Target, a DJ-1/PfpI family protein from Clostridia: MVYVMLADGFEEIEALSVVDVLRRANIDVCTVSISDSKTVTGAHKISVVSDILISDADLNNADMVVLPGGMPGTTNLDNNDILQEGLSFRVKNTKWIAAICAAPMILGKKGYLKGLEAVCFPGFEKDLIGATIKNENVVISENFITSKGPGTALDFALAIVSVLKDKDIAKEIKSSMQISN

Starting minibinder: SNYEGLSPQEREQQEILDIRQRDRAILAKFTPAEAALYKALVRQSNDPYASARIVLRVREELQ

Modelled complex:
């Protein structure tokens, strides 16, 4: 099970690209609202009904936890105590965490990216404490996958497919979705 | 202990660094294929030493 975490102000392209692409790959994906309502409104006013509330999520045992960007979506994720506890457990147990756009700052501010490679939306680099900042669309470093923003959201989702399934499946999905090289 | 006198955040950061150093030492003994198996087993079990023992058993069975 992959959890895609949703907060009010989330980046719609980033979150929904992950959900769509992973479901094409037959990966179990569950959208999780961090609030007390399953209705979550994105940064560009697209509202979605999440599958569950965070109180019903098992963040410790998920195959991956995915953090979309967007503002204030990123700030709202960063301020959620249940999510922060789940992220701490996952980092300590070398479990997958993927973050895109501004969301890598959530990990970087805690020092979780020290000595690793990462990428983020331009302007958030100093929040990635101790990380080597790359100039790539997607970076996989240990148990972390990071990406730049909405324009790299499909590459980010395909990288998730490649680590959870394999590179050949990710290539097939990329081709079938008409994503050019 | 390495954690004495650290704030909660500093303790967490040092614990993570210690975990990564342990994993690097274990992985140094494995081929790329064995390392991939080790990492997959650790993600499932949360037990790096049991996972390393399984990888070594698989190595022996393939000889």
């Amino acid at each position: 099970m992959v959890y895609v975490m949703l907060a009010d102000g989330f980046e719609e392209i980033e979150a929904l690209s992950v959900v769509d692409v992973l479901r094409r790959a037959n990966i179990d994906v569950c959208t999780v609202s961090i609030s007390d309502s399953k209705t979550v409104t994105g940064a560009h006013k697209i509202s979605v009904v999440s599958d569950i509330l965070i109180s019903d999520a098992d963040l410790n045992n998920a195959d991956m936890v995915v953090l979309p960007g967007g503002m204030p979506g990123t700030t709202n994720l960063d301020n959620n105590d249940i999510l922060q506890e789940g992220l701490s457990f996952r980092v300590k147990n070398t479990k997958w965490i993927a973050a895109i756009c501004a969301a890598p700052m959530i990990l970087g501010k805690k020092g979780y990216l020290k000595g690793l490679e990462a990428v983020c939306f331009p302007g958030f680099e100093k929040d990635l404490i101790g990380a080597t900042i790359k100039n790539e669309n997607v970076v996989i470093s240990e148990n972390f996958i990071t990406s730049k923003g909405p324009g790299t959201a499909l590459d980010f989702a395909l990288a998730i497919v490649s680590v959870l399934k394999d590179k050949d499946i990710a290539k097939e999905i990329k081709s079938s979705m008409q994503i050019s090289n | 202990s390495n954690y004495e006198g650290l704030s909660p955040q500093e303790r967490e950061q040092q614990e993570i660094l210690d975990i990564r150093q342990r994993d690097r030492a274990i992985l140094a003994k494995f081929t790329p294929a064995e390392a991939a198996l080790y990492k997959a087993l650790v993600r499932q079990s949360n037990d790096p030493y049991a996972s390393a023992r399984i990888v070594l058993r698989v190595r022996e069975e393939l000889q």

All structures and outcomes below were computed, and none was confirmed by experiment.

## Mutant 1

Swapping binder glutamine 13 to asparagine and arginine 20 to lysine yielded a looser predicted binder than the starting design, the initial baseline. Both sat in the first helix. Gln13 had packed against target Gly111 and hydrogen-bonded to Lys114 and the Lys110 backbone, while Arg20 had bonded to the backbones of target Tyr112 and Lys114 and rested on Leu116. The mutant could not be placed reliably, and neither swap could be blamed alone.

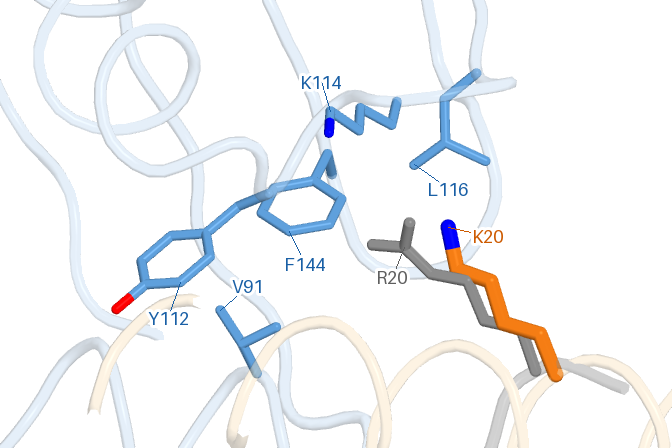
Arginine 20 (gray) to lysine (orange), overlaid on the earlier pose near target Tyr112, Lys114 and Leu116 (blue). Only one of the repeated predictions is pictured each time, with dashes for its possible hydrogen bonds; the discussion ignores those that don't recur across predictions.

## Mutant 2

Per the model, binder glutamine 13 to arginine probably impaired recognition of the target. The binding geometry became uncertain. A long, positive side chain may have been poorly suited to a site flanked by target Lys110 and Lys114.

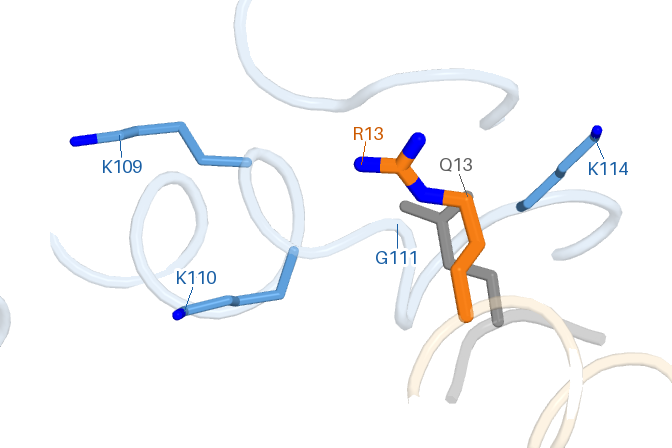
Glutamine 13 to arginine, near target Lys110, Gly111 and Lys114.

## Mutant 3

Put simply, binder arginine 20 to lysine alone made the design stick less tightly in the prediction. No dependable pose emerged. Lysine kept the charge but lacked the branched guanidinium group, which had probably let arginine bridge the backbone oxygens of target Tyr112 and Lys114.

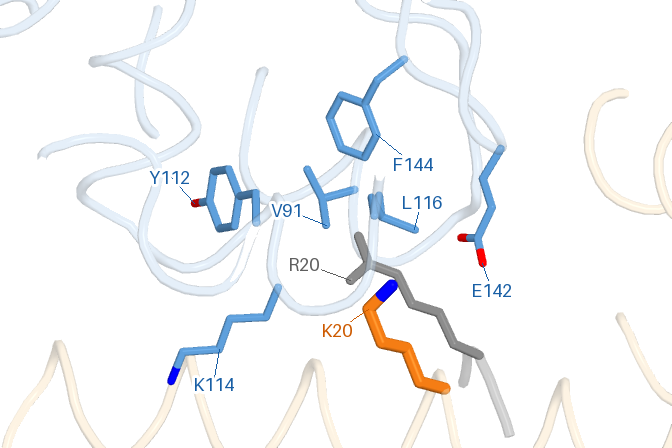
Arginine 20 to lysine, near target Tyr112, Lys114 and Leu116.

## Mutant 4

There was reason to expect that binder isoleucine 19 to serine made binding weaker. Ile19, in the first helix, had lain against target Lys92, whose hydrocarbon stem offers a nonpolar surface. Small, polar serine presumably could not cover it, although the mutant's placement was too uncertain to tell.

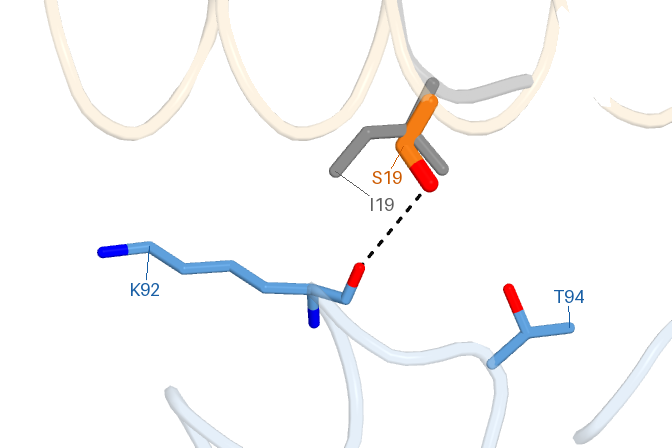
Isoleucine 19 to serine, near target Lys92 and Thr94.

## Mutant 5

Binder glutamine 13 to asparagine, applied alone, yielded a predicted binder roughly equivalent to the baseline and was not retained. The shorter side chain kept a neutral amide, which may explain the tolerance, but its contacts could not be established. This pointed to Lys20 as the main liability in mutant 1.

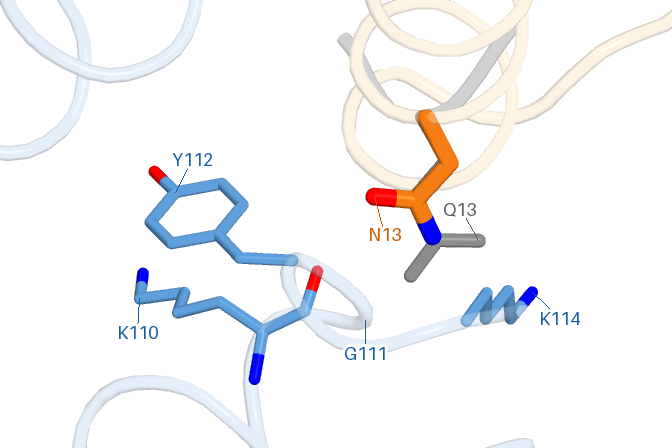
Glutamine 13 to asparagine, near target Lys110, Gly111 and Lys114.

## Mutant 6

Per the model, binder arginine 43 to glutamate probably impaired recognition. Arg43, in the second helix, had packed against target Trp96 and hydrogen-bonded through its own backbone to Lys95. The mutant had no trustworthy pose. Glutamate, shorter and negative, was plausibly a poorer partner for the aromatic ring.

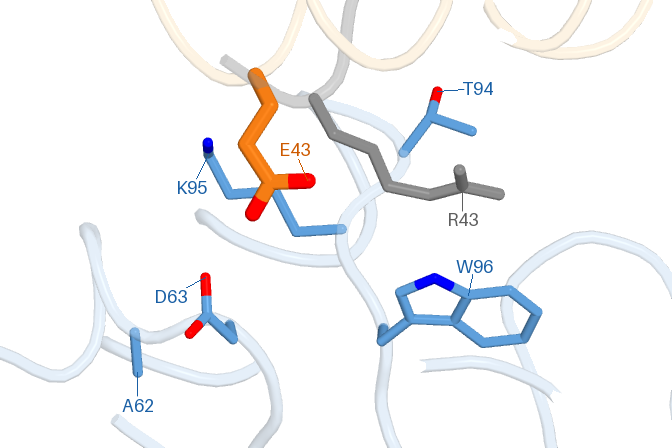
Arginine 43 to glutamate, near target Asp63, Lys95 and Trp96.

## Mutant 7

Together, binder glutamine 13 to aspartate and arginine 53 to glutamate made the design stick more tightly in the prediction, and this became the baseline. Asp13 replaced the glutamine contacts with a salt bridge to target Lys114. Position 53, in the third helix, had no persistent target contact before or after. In the binder's loop, Ser45 gained a backbone hydrogen bond to target Lys95, and Asn46 gained a bond to Asn61 and packing against Phe89. Binder Glu12 stopped packing against target Tyr112. The added negative charge may have suited this lysine-rich surface, but neither swap was isolated.

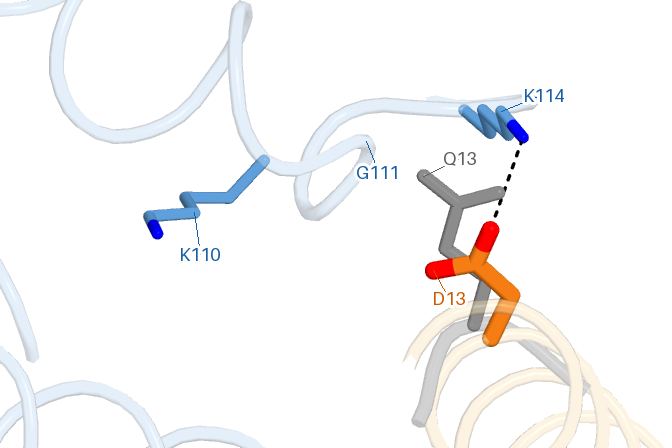
Glutamine 13 to aspartate, near target Lys110, Gly111 and Lys114.

## Mutant 8

Binder arginine 43 to leucine was expected to make binding much weaker. The complex was not modelled with confidence. A short, branched hydrophobic group apparently could not substitute for arginine's long reach along target Trp96.

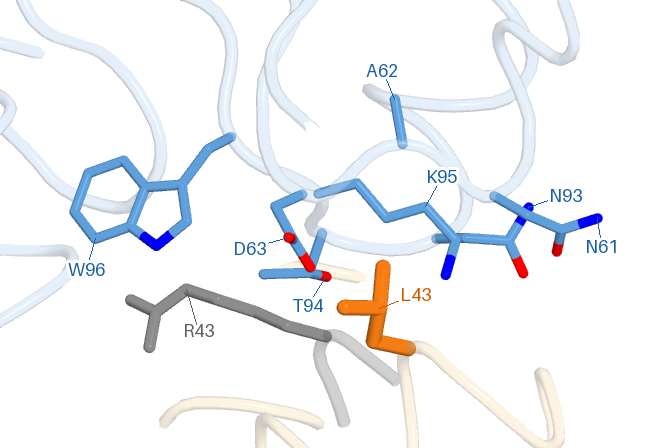
Arginine 43 to leucine, near target Lys95 and Trp96.

## Mutant 9

Binder arginine 43 to serine with aspartate 47 to tyrosine yielded a far looser predicted binder, with no reliable placement. Serine probably offered target Trp96 little to pack against. Asp47 had hydrogen-bonded through its backbone to target Asn93, and bulky tyrosine may have disturbed the binder's loop. Their separate effects remained unknown.

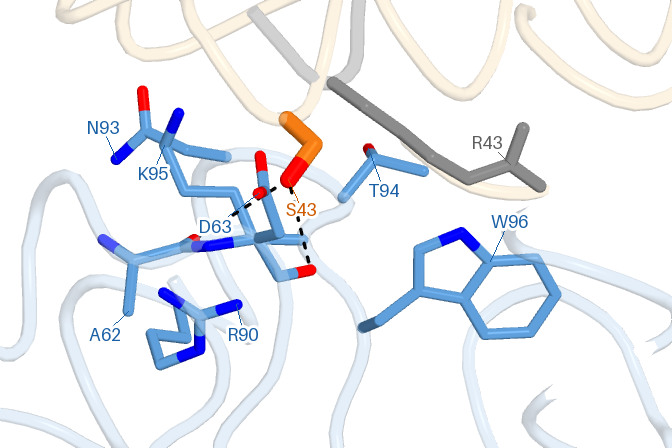
Arginine 43 to serine, near target Asn93, Lys95 and Trp96.

## Mutant 10

Per the model, binder glutamate 12 to leucine probably impaired recognition severely. From the first helix, Glu12 had hydrogen-bonded to target Ser88 and Tyr112, and had both packed against Lys92 and formed a salt bridge with it. Leucine can supply none of that polar bonding, which likely explained the loss of a well-defined pose.

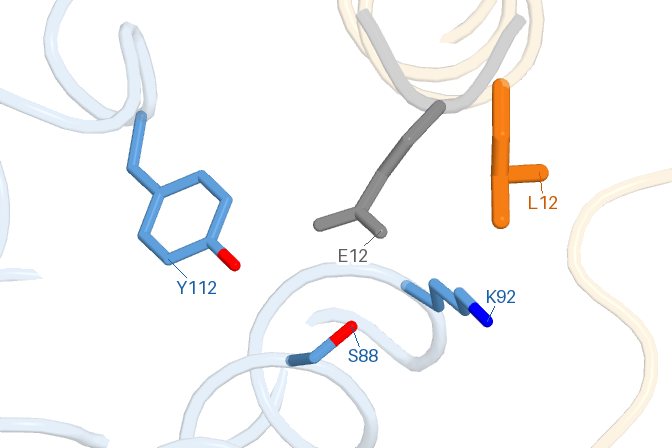
Glutamate 12 to leucine, near target Ser88, Lys92 and Tyr112.

## Mutant 11

Binder leucine 56 to glutamate made the design stick more tightly in the prediction and was carried forward. Neither side chain at this third-helix position touched the target consistently, so contacts did not explain the gain. An effect on overall charge or on the binder's fold was possible.

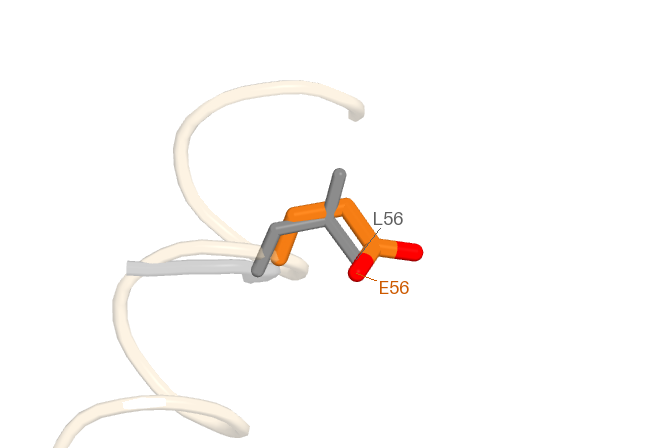
Leucine 56 to glutamate, with no target residue close enough to draw.

## Mutant 12

There was reason to expect that binder arginine 43 to methionine with asparagine 46 to methionine made binding weaker. Met43 preserved the backbone bond to target Lys95 and the packing against Trp96. Met46 lost the hydrogen bonds to target Asn61 and Lys95, kept contact with Phe89 and reached Asn60, while binder Pro48 settled against target Asn93. The lost hydrogen bonds were a plausible cause, but removing the charge at position 43 could also have mattered.

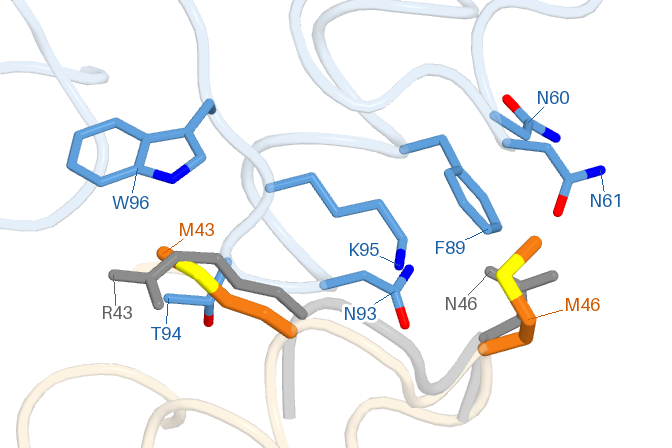
Arginine 43 and asparagine 46 to methionine, near target Asn61, Phe89, Lys95 and Trp96.

## Mutant 13

Binder glutamate 61 to leucine yielded a much looser predicted binder whose pose was unresolved. Glu61, in the third helix, had made no lasting target contact, so the interface offered no explanation. The swap may have acted through the binder's fold or net charge.

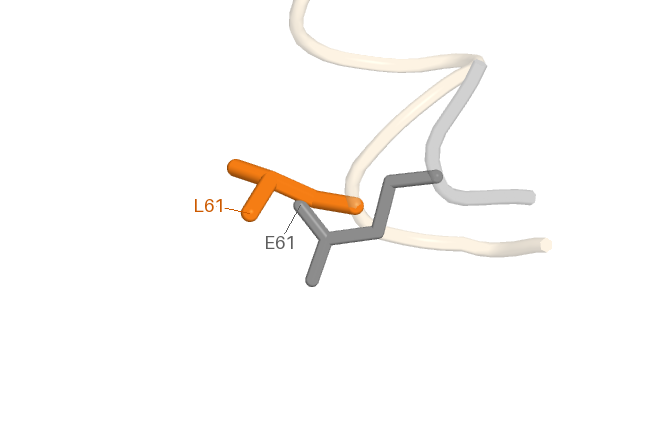
Glutamate 61 to leucine, overlaid on the earlier pose, with no target residue close enough to draw.

## Mutant 14

Per the model, binder aspartate 13 to glutamine probably enhanced recognition, and this reversion entered the baseline. In place of the salt bridge, Gln13 hydrogen-bonded to target Lys114 and the Lys110 backbone and packed against Lys110 and Gly111. Binder Glu12 regained its packing against target Tyr112, and binder Leu17 met target Lys114. Glutamine's reach and ability to donate hydrogen bonds seemed to outweigh aspartate's charge. This hinted that Glu53 had driven the gain in mutant 7, though it was never tested alone.

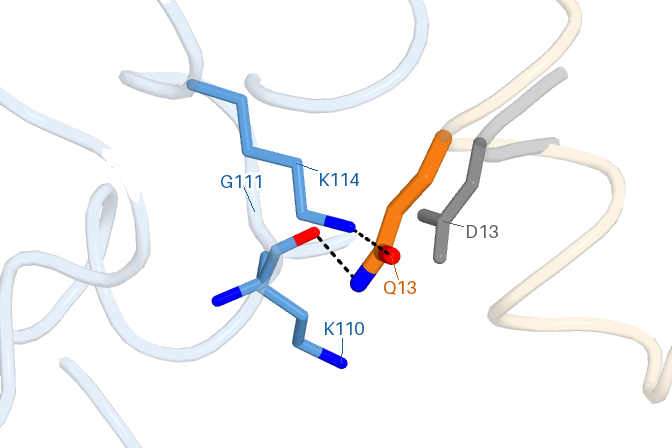
Aspartate 13 to glutamine, near target Lys110, Gly111 and Lys114.

## Mutant 15

Put simply, binder leucine 17 to methionine left the design sticking about as before in the prediction, and it was not kept. Leu17, in the first helix, had packed against target Lys114, whereas methionine only grazed it. That contact probably contributed little.

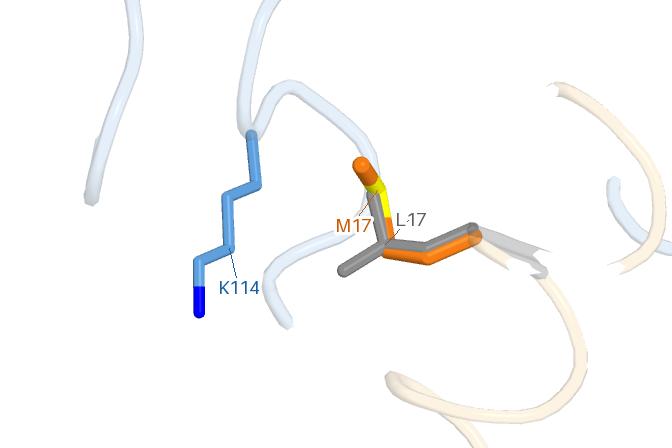
Leucine 17 to methionine, near target Lys114.

## Mutant 16

Binder aspartate 23 to histidine was expected to make binding stronger and was retained. Both side chains at this first-helix position merely brushed target Thr94, so contacts left the gain unexplained. Because it removed a negative charge, acidity alone could not account for all the improvements.

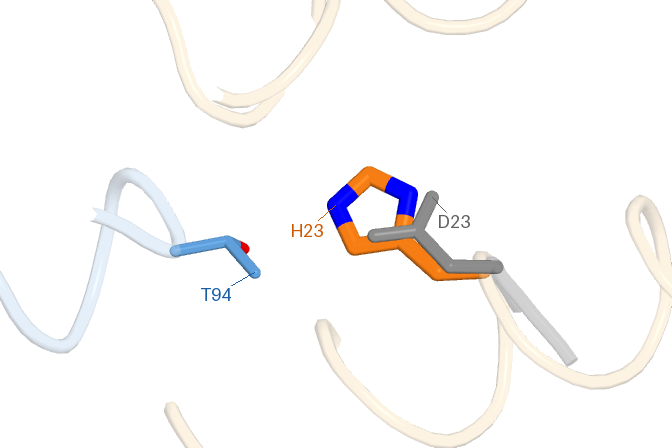
Aspartate 23 to histidine, near target Thr94.

## Final design and target preferences

Mutant 16 was the best design overall: SNYEGLSPQEREQQEILDIRQRHRAILAKFTPAEAALYKALVRQSNDPYASAEIVERVREELQ

It differed from the start by aspartate 23 to histidine, arginine 53 to glutamate and leucine 56 to glutamate. Its predicted binding was far better and its interface was confidently modelled, although none of these residues made a firm target contact.

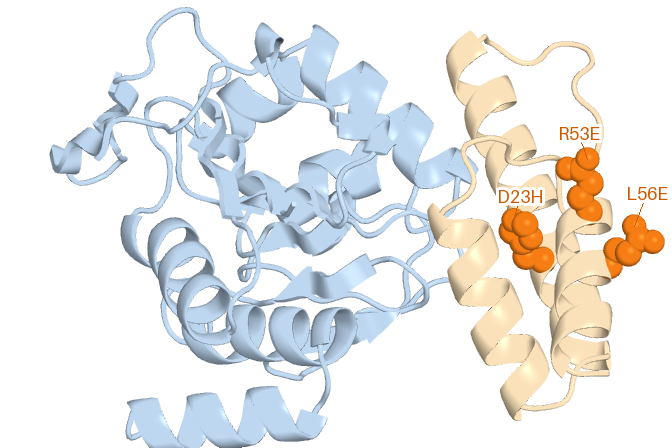
The final complex, with the target pale blue, the binder pale orange and the changed side chains as orange spheres.

Along the binder's first helix, the predictions favored a carboxylate at position 12 for target Ser88, Lys92 and Tyr112, and a neutral amide at 13, with glutamine reaching Lys110 and Lys114. They also favored a sizeable nonpolar group at 19 against target Lys92 and arginine at 20 for the Tyr112 backbone. Binder Ile16 packed against target Val91 and Tyr112, and binder Glu15 and Arg24 formed salt bridges with Lys92 and Glu142 respectively, but these positions were never varied.

In the second helix and adjoining loop, the predictions favored Arg43 against target Trp96 and, less certainly, a hydrogen-bonding Asn46 for target Asn61 and Lys95. Outside the main contacts, they favored binder His23, Glu56 and Glu61, and possibly Glu53. They argued against leucine at binder positions 12 or 61, arginine at 13, serine at 19, lysine at 20, and glutamate or leucine at 43.